Client: Which surface of the target does this nanobody cover? The target is an RNase H type-1 domain-containing protein from Acer saccharum, the sugar maple. Both chains are numbered sequentially from their first residue, so the nanobody does not follow an antibody numbering scheme.
Target sequence: MEDEQASEFQWKLHVDGSSNTHGSGAGIVITTPEGDAVECAMRFDFKATNNQAEYEALLAGLRVCIALGADELEIYSDSQVVVNQVLDEYQAREEHTIAYLDIAKRLLRKFKMYKIR
Starting nanobody: QVQLVESGGGLVQPGGSLRLSCAASGFTLEDDITGWFRQDPGKEREFVAALIGHYDVPAYADSVKGRFTISRDNAKNTLYLQMNNPKPEDTAVYYCARIDIDIDDERKRGLFYWGQGTQVTVSS

The two are predicted to dock like this:
């Protein structure tokens, strides 16, 4: 009964941005409604904070989801700060973070439905 | 004007190889997301592979990972899909695509530009 809703629809996006002393990168896994996975690993040639790397991962993942035709998307991020900022539960105060959040929200409006945790 | 022209399709035996080409004009492949999709008649268009322009990193559908390789030649403005070890389920019309996502225009979900497609048939 409750499983009928899960079988029709969910695109899933997992993002993981990371930064260390030698560089920054992003891991992205997108799961289609059929259960297929699309995997991407990126390395940036600039030094980013962990928050910046997590936002870069989110933005890249959202762009790929749009290219795949996803319209209902569940998003998983390891950054509670990013999640809460997207949900408007925590305000972004830094100029760079405000810019990332603005872009993320514009991309999110291209989906019919989304959920982020 | 944006134009995408696929070539290289045809009949291939399982375990063989085939390389698809997509000659692009009217835009630079590095500027956008470009990739390959496939479709059988009466079925949904399925993602195969893409290059994320500003990261220059490939993304693959799980069903083709390890067998197909996406690449591009920027001097020729040409996108490639190397299909190694194809299976009968890879039989489809393959489309080259450009996806132009305008984040400043909320009314547009993204502008998709498609080639006319090239048929790949993997014999059973």
């Amino acid at each position: 009964m409750e499983d009928e809703q899960a079988s029709e629809f969910q695109w899933k996006l997992h993002v993981d941005g990371s930064s260390n002393t030698h560089g920054s990168g992003a891991g992205i896994v997108i799961t289609t409604p059929e259960g297929d996975a699309v995997e991407c690993a990126m390395r940036f040639d600039f030094k980013a904070t962990n928050n910046q790397a997590e936002y870069e991962a989110l933005l890249a993942g959202l762009r790929v989801c749009i290219a795949l035709g996803a319209d209902e998307l569940e998003i998983y991020s390891d950054s509670q700060v990013v999640v809460n900022q997207v949900l408007d539960e925590y305000q972004a105060r830094e100029e760079h973070t405000i810019a990332y959040l603005d872009i993320a929200k514009r991309l999110l409006r291209k989906f019919k439905m989304y959920k982020i945790r | 004007q944006v134009q995408l022209v696929e070539s290289g399709g045809g009949l291939v035996q399982p375990g063989g190889s085939l390389r698809l080409s997509c000659a692009a004009s009217g835009f630079t492949l590095e500027d956008d997301i470009t990739g390959w999709f496939r479709q059988d008649p009466g079925k949904e268009r399925e993602f195969v592979a893409a290059l994320i322009g500003h990261y220059d990193v490939p993304a693959y559908a799980d069903s083709v990972k390890g067998r197909f390789t996406i690449s591009r030649d920027n001097a020729k403005n040409t996108l490639y899909l190397q299909m190694n070890n194809p299976k009968p389920e890879d039989t489809a019309v393959y489309y080259c695509a450009r996806i132009d996502i305008d984040i400043d225009d909320e009314r547009k979900r993204g502008l998709f530009y498609w080639g006319q497609g090239t048929q790949v048939t993997v014999s059973s």

Consultant: It covers a patch built from two helices and the edge of a sheet. The structures and the binding effects discussed here are all computed; none is measured. One target helix offers Ala60, Arg63, Val64 and Ala67, a mostly small and greasy face with one positive charge. Strand residues Ala37 to Met42 lie beside CDR2. The helix carrying Arg106, Leu107, Arg109 and Lys110 is strongly basic, and the nanobody's acidic CDR3 lies against it: binder Asp104 pairs with target Arg106, and binder Glu106 with target Arg109.

Client: Take tyrosine in place of Pro58, in CDR2. The proline only grazes the target's Glu39 and Cys40. What does the mutation do?

Consultant: It is computed to be neutral, so the starting nanobody remains the best design so far. Tyr58 grazes the same two residues, and the larger aromatic ring finds nothing new to hold. Elsewhere, binder Ile33 loses Ala67 and binder Asp62 loses its backbone pairing with Ala37, yet the prediction hardly moves.

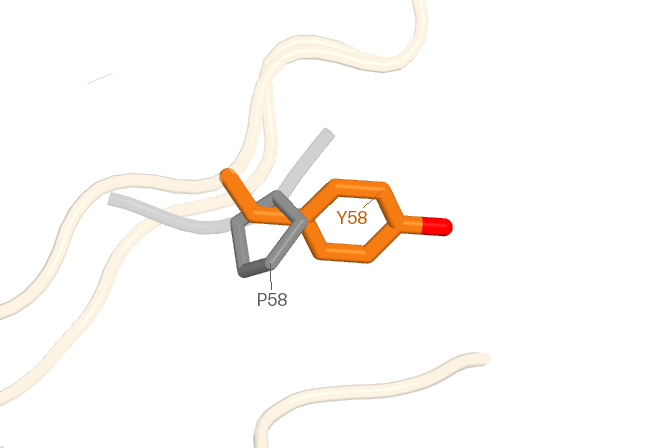
Tyrosine in place of Pro58, with the old side chain gray and the new one orange; no target residue, which would be blue, is close enough to be drawn. Each close-up shows one of several predicted models, with close polar atoms joined by dashes; the description keeps to bonds found in a majority of the models.

Client: Now two CDR3 mutations together: glutamate in place of Asp102 and alanine in place of Gly110. Asp102 makes a backbone hydrogen bond to target Lys110, while Gly110 has no lasting contact.

Consultant: This design is expected to be a weaker binder, and the starting nanobody is kept. The model cannot place the altered loop reliably, so the new contacts are unknown. Glutamate keeps the negative charge, so charge alone does not explain the loss, and the pair cannot be separated here.

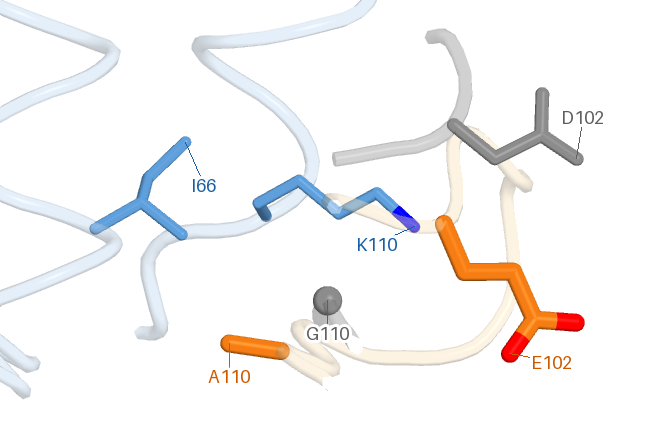
Glutamate in place of Asp102 and alanine in place of Gly110, shown with target Ile66 and Lys110.

Client: What about tryptophan in place of Glu106, in CDR3? The glutamate forms a salt bridge with target Arg109 and lies against it.

Consultant: The modelled interface deteriorates, and the mutation is dropped. No reliable placement emerges for Trp106. It cannot form the salt bridge, and its bulk may also be hard to fit here.

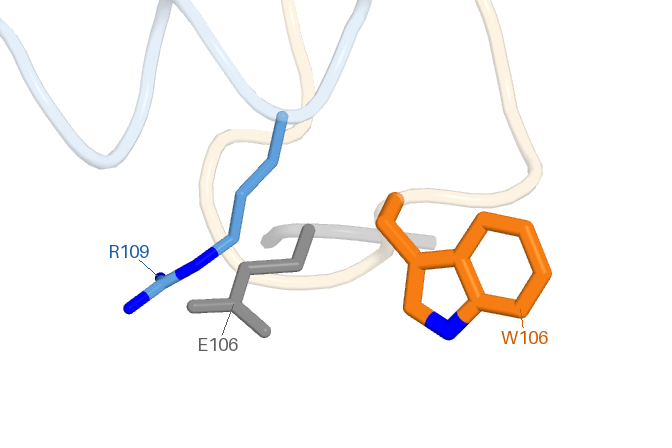
Tryptophan in place of Glu106, shown with target Arg109.

Client: Consider tyrosine in place of Arg109 with lysine in place of Phe112, both in CDR3. The binder's Arg109 uses its side chain to hydrogen-bond the backbone of target Lys110, and Phe112 rests against Ala67.

Consultant: Together they are computed to be unfavorable, so neither is carried forward. The variant's contacts cannot be modelled with any certainty. One plausible reason is that Lys112 puts a charge where an aromatic ring met a small, nonpolar alanine, but the share of each mutation is unknown.

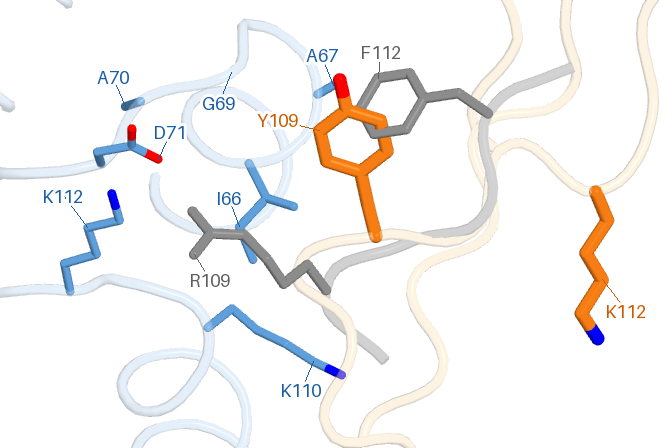
Tyrosine in place of Arg109 and lysine in place of Phe112, shown with target residues including Ala67, Ala70, Asp71 and Lys110.

Client: In CDR2, try valine in place of Tyr55 and isoleucine in place of Val57. Tyr55 covers Met42 and Ala60 and hydrogen-bonds Glu56; Val57 sits on Cys40 and Met42.

Consultant: The prediction is essentially unchanged, and the starting nanobody stays the best design so far. Val55 is left with a light touch on Glu56, and Ile57 keeps Met42 but not Cys40. Binder Ile52 gains Ala60 while Ile33 loses Ala67. These gains and losses may roughly cancel.

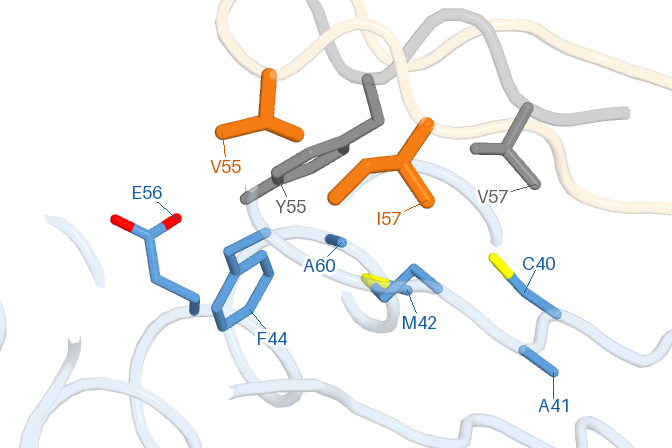
Valine in place of Tyr55 and isoleucine in place of Val57, shown with target residues including Cys40, Met42, Glu56 and Ala60.

Client: Back in CDR3, how do lysine in place of Ile103 and proline in place of Asp105 fare? The binder's Ile103 lies on target Leu107, and Asp105 makes a backbone hydrogen bond to Lys110.

Consultant: This design is expected to be a weaker binder, and both mutations are set aside. Its contacts cannot be assigned reliably. Lys103 would bring a positive charge to an already basic helix, which probably hurts, though Pro105 may contribute too.

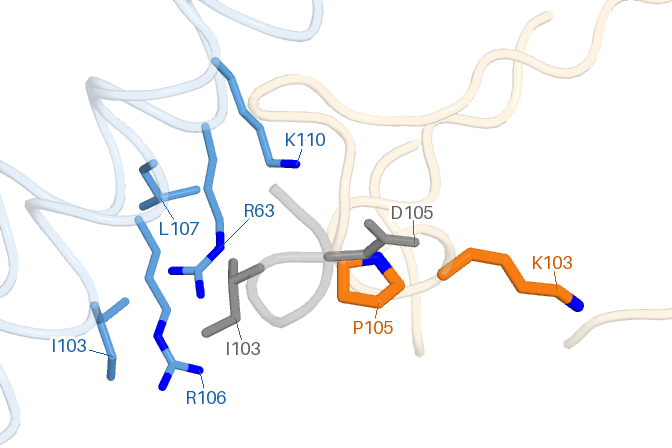
Lysine in place of Ile103 and proline in place of Asp105, laid onto the earlier design's pose, with target residues including Arg106, Leu107 and Lys110.

Client: Suppose valine in place of Tyr55 comes with glutamate in place of Pro58. Tyr55 still has Met42, Ala60 and its hydrogen bond to Glu56, and Pro58 still only brushes Glu39 and Cys40.

Consultant: The modelled interface improves, and Val55 and Glu58 both enter the best design so far. Val55 touches Met42 and Glu56 only lightly. Glu58 forms a salt bridge with target Arg43 and pairs backbone to backbone with Ala41. Binder Ile52 gains Ala60, and Ile33 loses Ala67. The new opposite-charge pairing is a likely source of the gain, but no design tests Glu58 alone.

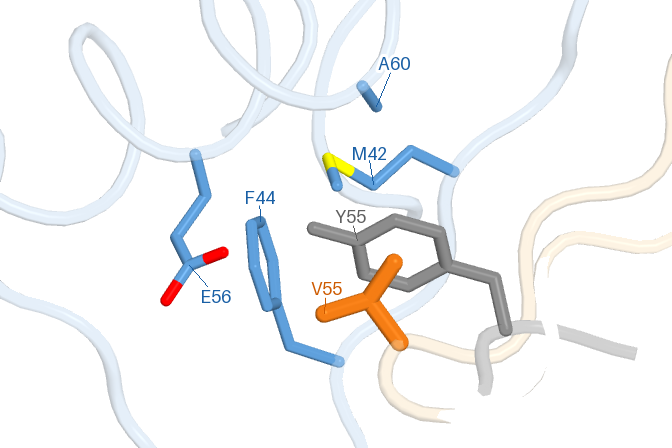
Valine in place of Tyr55, shown with target Met42, Phe44, Glu56 and Ala60.

Client: On that design, put phenylalanine in place of Ile33, in CDR1. The isoleucine now rests only on Arg63.

Consultant: This single mutation is computed to be highly favorable, and Phe33 is carried forward. It keeps Arg63 and adds Val64 and Ala67. The larger, nonpolar ring probably covers more of this greasy helix face.

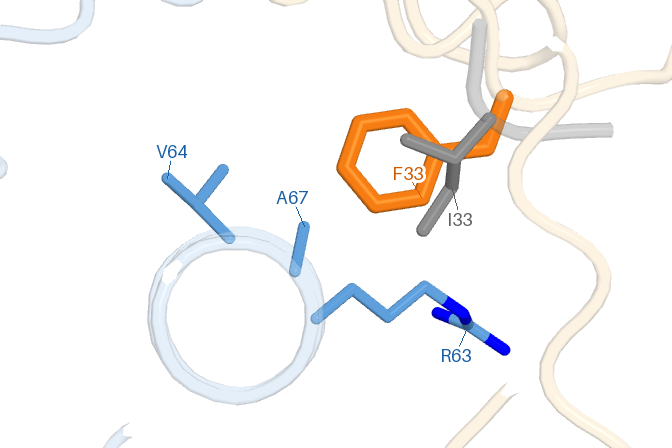
Phenylalanine in place of Ile33, shown with target Arg63, Val64 and Ala67.

Client: Then glutamine in place of Phe33, together with phenylalanine in place of Val57 in CDR2? Phe33 covers Arg63, Val64 and Ala67; Val57 lies on Met42 and Ala60.

Consultant: The pair is expected to give a weaker binder, so Phe33 and Val57 stay. Gln33 keeps Arg63 and hydrogen-bonds its backbone, but loses Val64 and Ala67. Phe57 reaches further, adding Ile28, Cys40 and Val64, while Ile52 gains Arg63 and Asp56 gains Arg43. More contacts do not rescue the prediction; a polar side chain at 33 is the likelier cause, though this is not isolated.

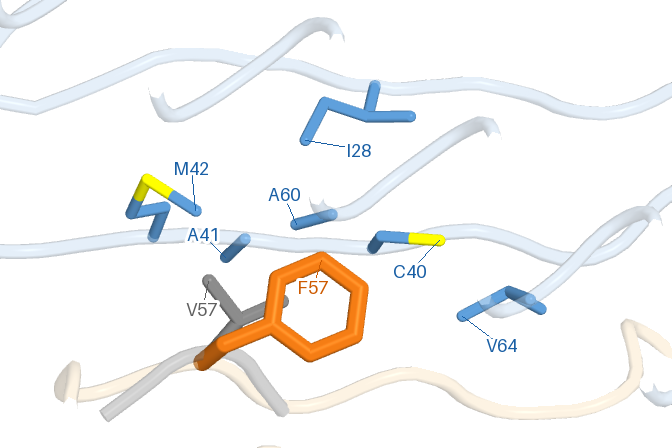
Phenylalanine in place of Val57, shown with target residues including Ile28, Cys40, Met42, Ala60 and Val64.

Client: And threonine in place of Ile101 with asparagine in place of Asp102, in CDR3? Ile101 touches Arg63 and Ile66, and Asp102 has its backbone hydrogen bond to Lys110.

Consultant: The modelled interface deteriorates, and the best design so far is unchanged. Thr101 keeps Ile66 but loses Arg63, whereas Asn102 retains the backbone hydrogen bond. Threonine's smaller, more polar side chain may suit Ile66 less well, but the loss of charge at 102 could matter as well.

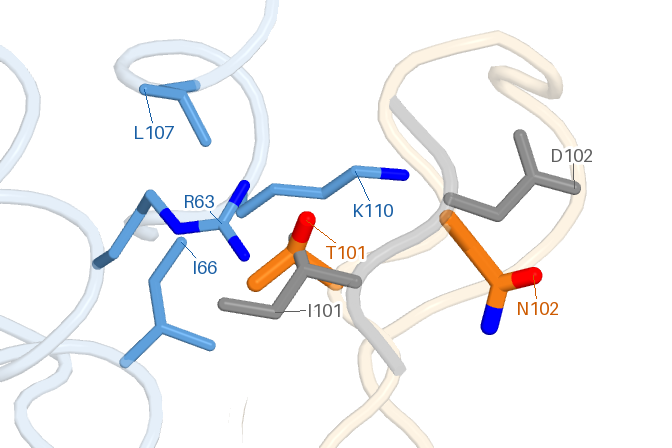
Threonine in place of Ile101 and asparagine in place of Asp102, shown with target Arg63, Ile66, Leu107 and Lys110.

Client: What of methionine in place of Val57 alone, where valine meets Met42 and Ala60?

Consultant: It makes little predicted difference, and Val57 is kept. Met57 holds both residues and adds Cys40. It is another nonpolar side chain, so the character of the contact hardly changes.

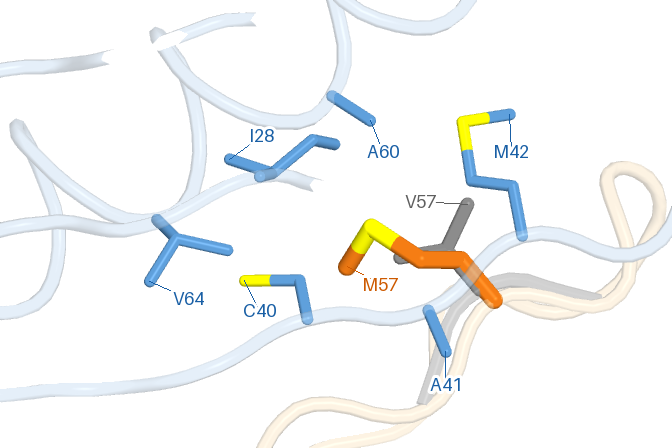
Methionine in place of Val57, shown with target residues including Cys40, Met42, Ala60 and Val64.

Client: Combine valine in place of Asp56, in CDR2, with proline in place of Glu106, in CDR3. Asp56 pairs backbone to backbone with Arg43 and sits near the like-charged Asp45; in this model Glu106 only skims Arg109 and Lys110.

Consultant: The result is computed to be neutral, and neither mutation is adopted. Val56 keeps the backbone pairing and removes the like charge near Asp45, while Pro106 rests against Arg109. A small gain and a small loss could be offsetting each other.

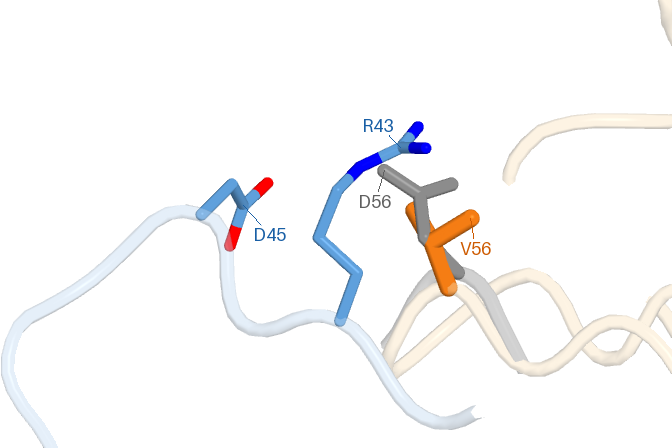
Valine in place of Asp56, shown with target Arg43 and Asp45.

Client: Now tryptophan in place of Phe33, with glutamate in place of Asp102. Phe33 covers Arg63, Val64 and Ala67, and Asp102 keeps its backbone hydrogen bond to Lys110.

Consultant: This is computed to be unfavorable, and the best design so far stands. Trp33 holds only Ala67, and Glu102 loses the hydrogen bond. Val57 also loses Ala60, and the binder's Ile103 loses Leu107, although binder Arg109 gains Asp71. Tryptophan may simply be too large for this spot, but Glu102 shares the blame.

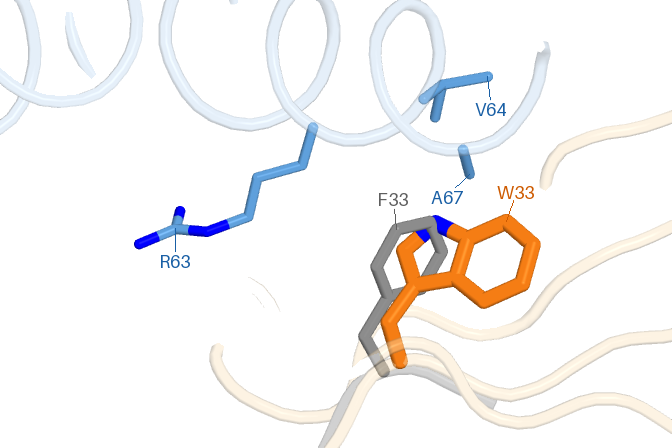
Tryptophan in place of Phe33, shown with target Arg63, Val64 and Ala67.

Client: How about arginine in place of His54, in CDR2, and aspartate in place of Ile101? His54 has no lasting contact; Ile101 lies on Arg63 and Ile66.

Consultant: The design is expected to be a weaker binder, and both mutations are left out. Yet Arg54 forms a salt bridge with Glu56, and Asp101 forms one with Arg63 plus a backbone hydrogen bond to Lys110. The new charge pairs probably do not repay the lost nonpolar contact with Ile66.

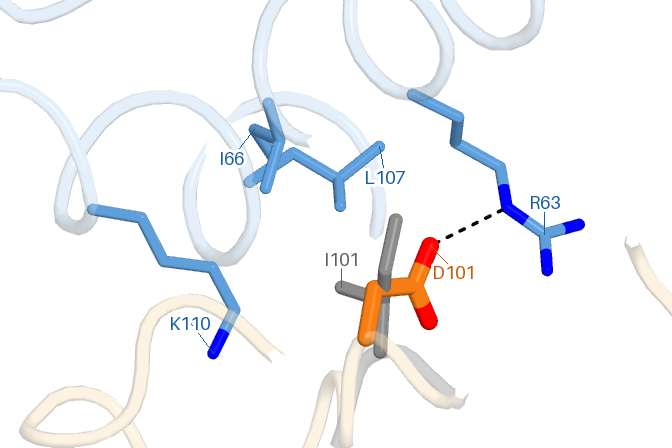
Aspartate in place of Ile101, shown with target Arg63, Ile66, Leu107 and Lys110.

Client: Does methionine in place of the binder's Ile103 change anything? The isoleucine touches the target's own Ile103, Arg106 and Leu107.

Consultant: Hardly: the predicted binding stays level, and Ile103 remains. Met103 touches the same three residues, and Ile52 gains Arg63. One nonpolar side chain appears to substitute for another here.

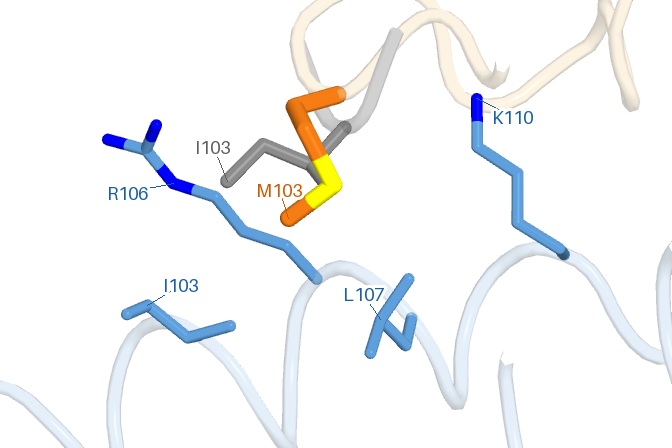
Methionine in place of the binder's Ile103, shown with target Ile103, Arg106, Leu107 and Lys110.

Client: And alanine in place of Gly110 by itself, where glycine has no lasting contact?

Consultant: The modelled interface improves, and Ala110 joins the best design so far. It only just reaches Ile66, so the contacts explain little; alanine may make the loop less flexible than glycine does. The earlier loss with Glu102 therefore points toward Glu102, although the rest of the design differs.

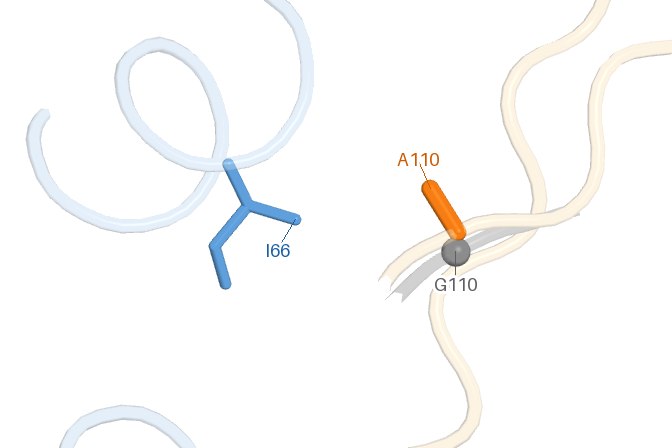
Alanine in place of Gly110, shown with target Ile66.

Client: Which design is best overall, and what does it carry?

Consultant: The best is this one, with Phe33, Val55, Glu58 and Ala110, and it is predicted to bind far better than the starting nanobody.
Final nanobody: QVQLVESGGGLVQPGGSLRLSCAASGFTLEDDFTGWFRQDPGKEREFVAALIGHVDVEAYADSVKGRFTISRDNAKNTLYLQMNNPKPEDTAVYYCARIDIDIDDERKRALFYWGQGTQVTVSS

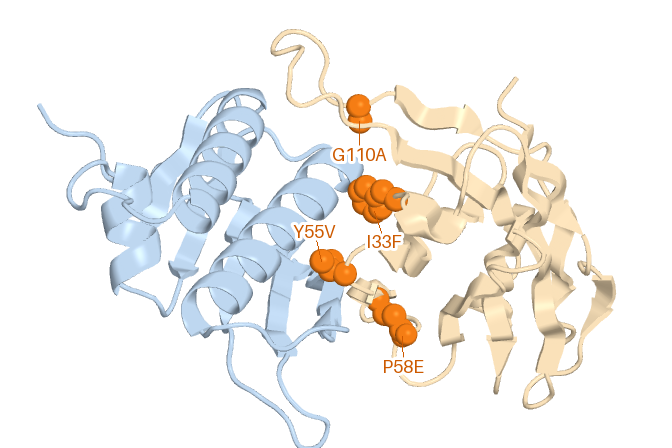
The whole final complex, with the target pale blue, the binder pale orange, and the side chains that differ from the start as orange spheres.

Client: So what does this target want from a binder?

Consultant: The predictions favor a nonpolar core with acidic residues around it. At 33, phenylalanine suits Arg63, Val64 and Ala67; glutamine and tryptophan fare worse, though each is tested with a second mutation. Position 101 favors isoleucine over threonine or aspartate, with the same caveat. Position 103 accepts isoleucine or methionine, while lysine appears in a losing pair. Position 57 tolerates valine, isoleucine or methionine.

Around that core, Asp104 faces the basic helix, and keeping Asp102 looks prudent, since every design that changes it is predicted to be weaker, always in company. Glu58 arrives with Val55 in a favorable pair, but its salt bridge to Arg43 is absent from the final model, so its role stays open. At 106, tryptophan is unfavorable, while proline is tolerated alongside Val56, so the charge there may not be essential. Alanine is favored at 110.

What to avoid is adding positive charge against the basic helix, or trading nonpolar contact at 33 or 101 for polar groups, even when these form new hydrogen bonds or salt bridges.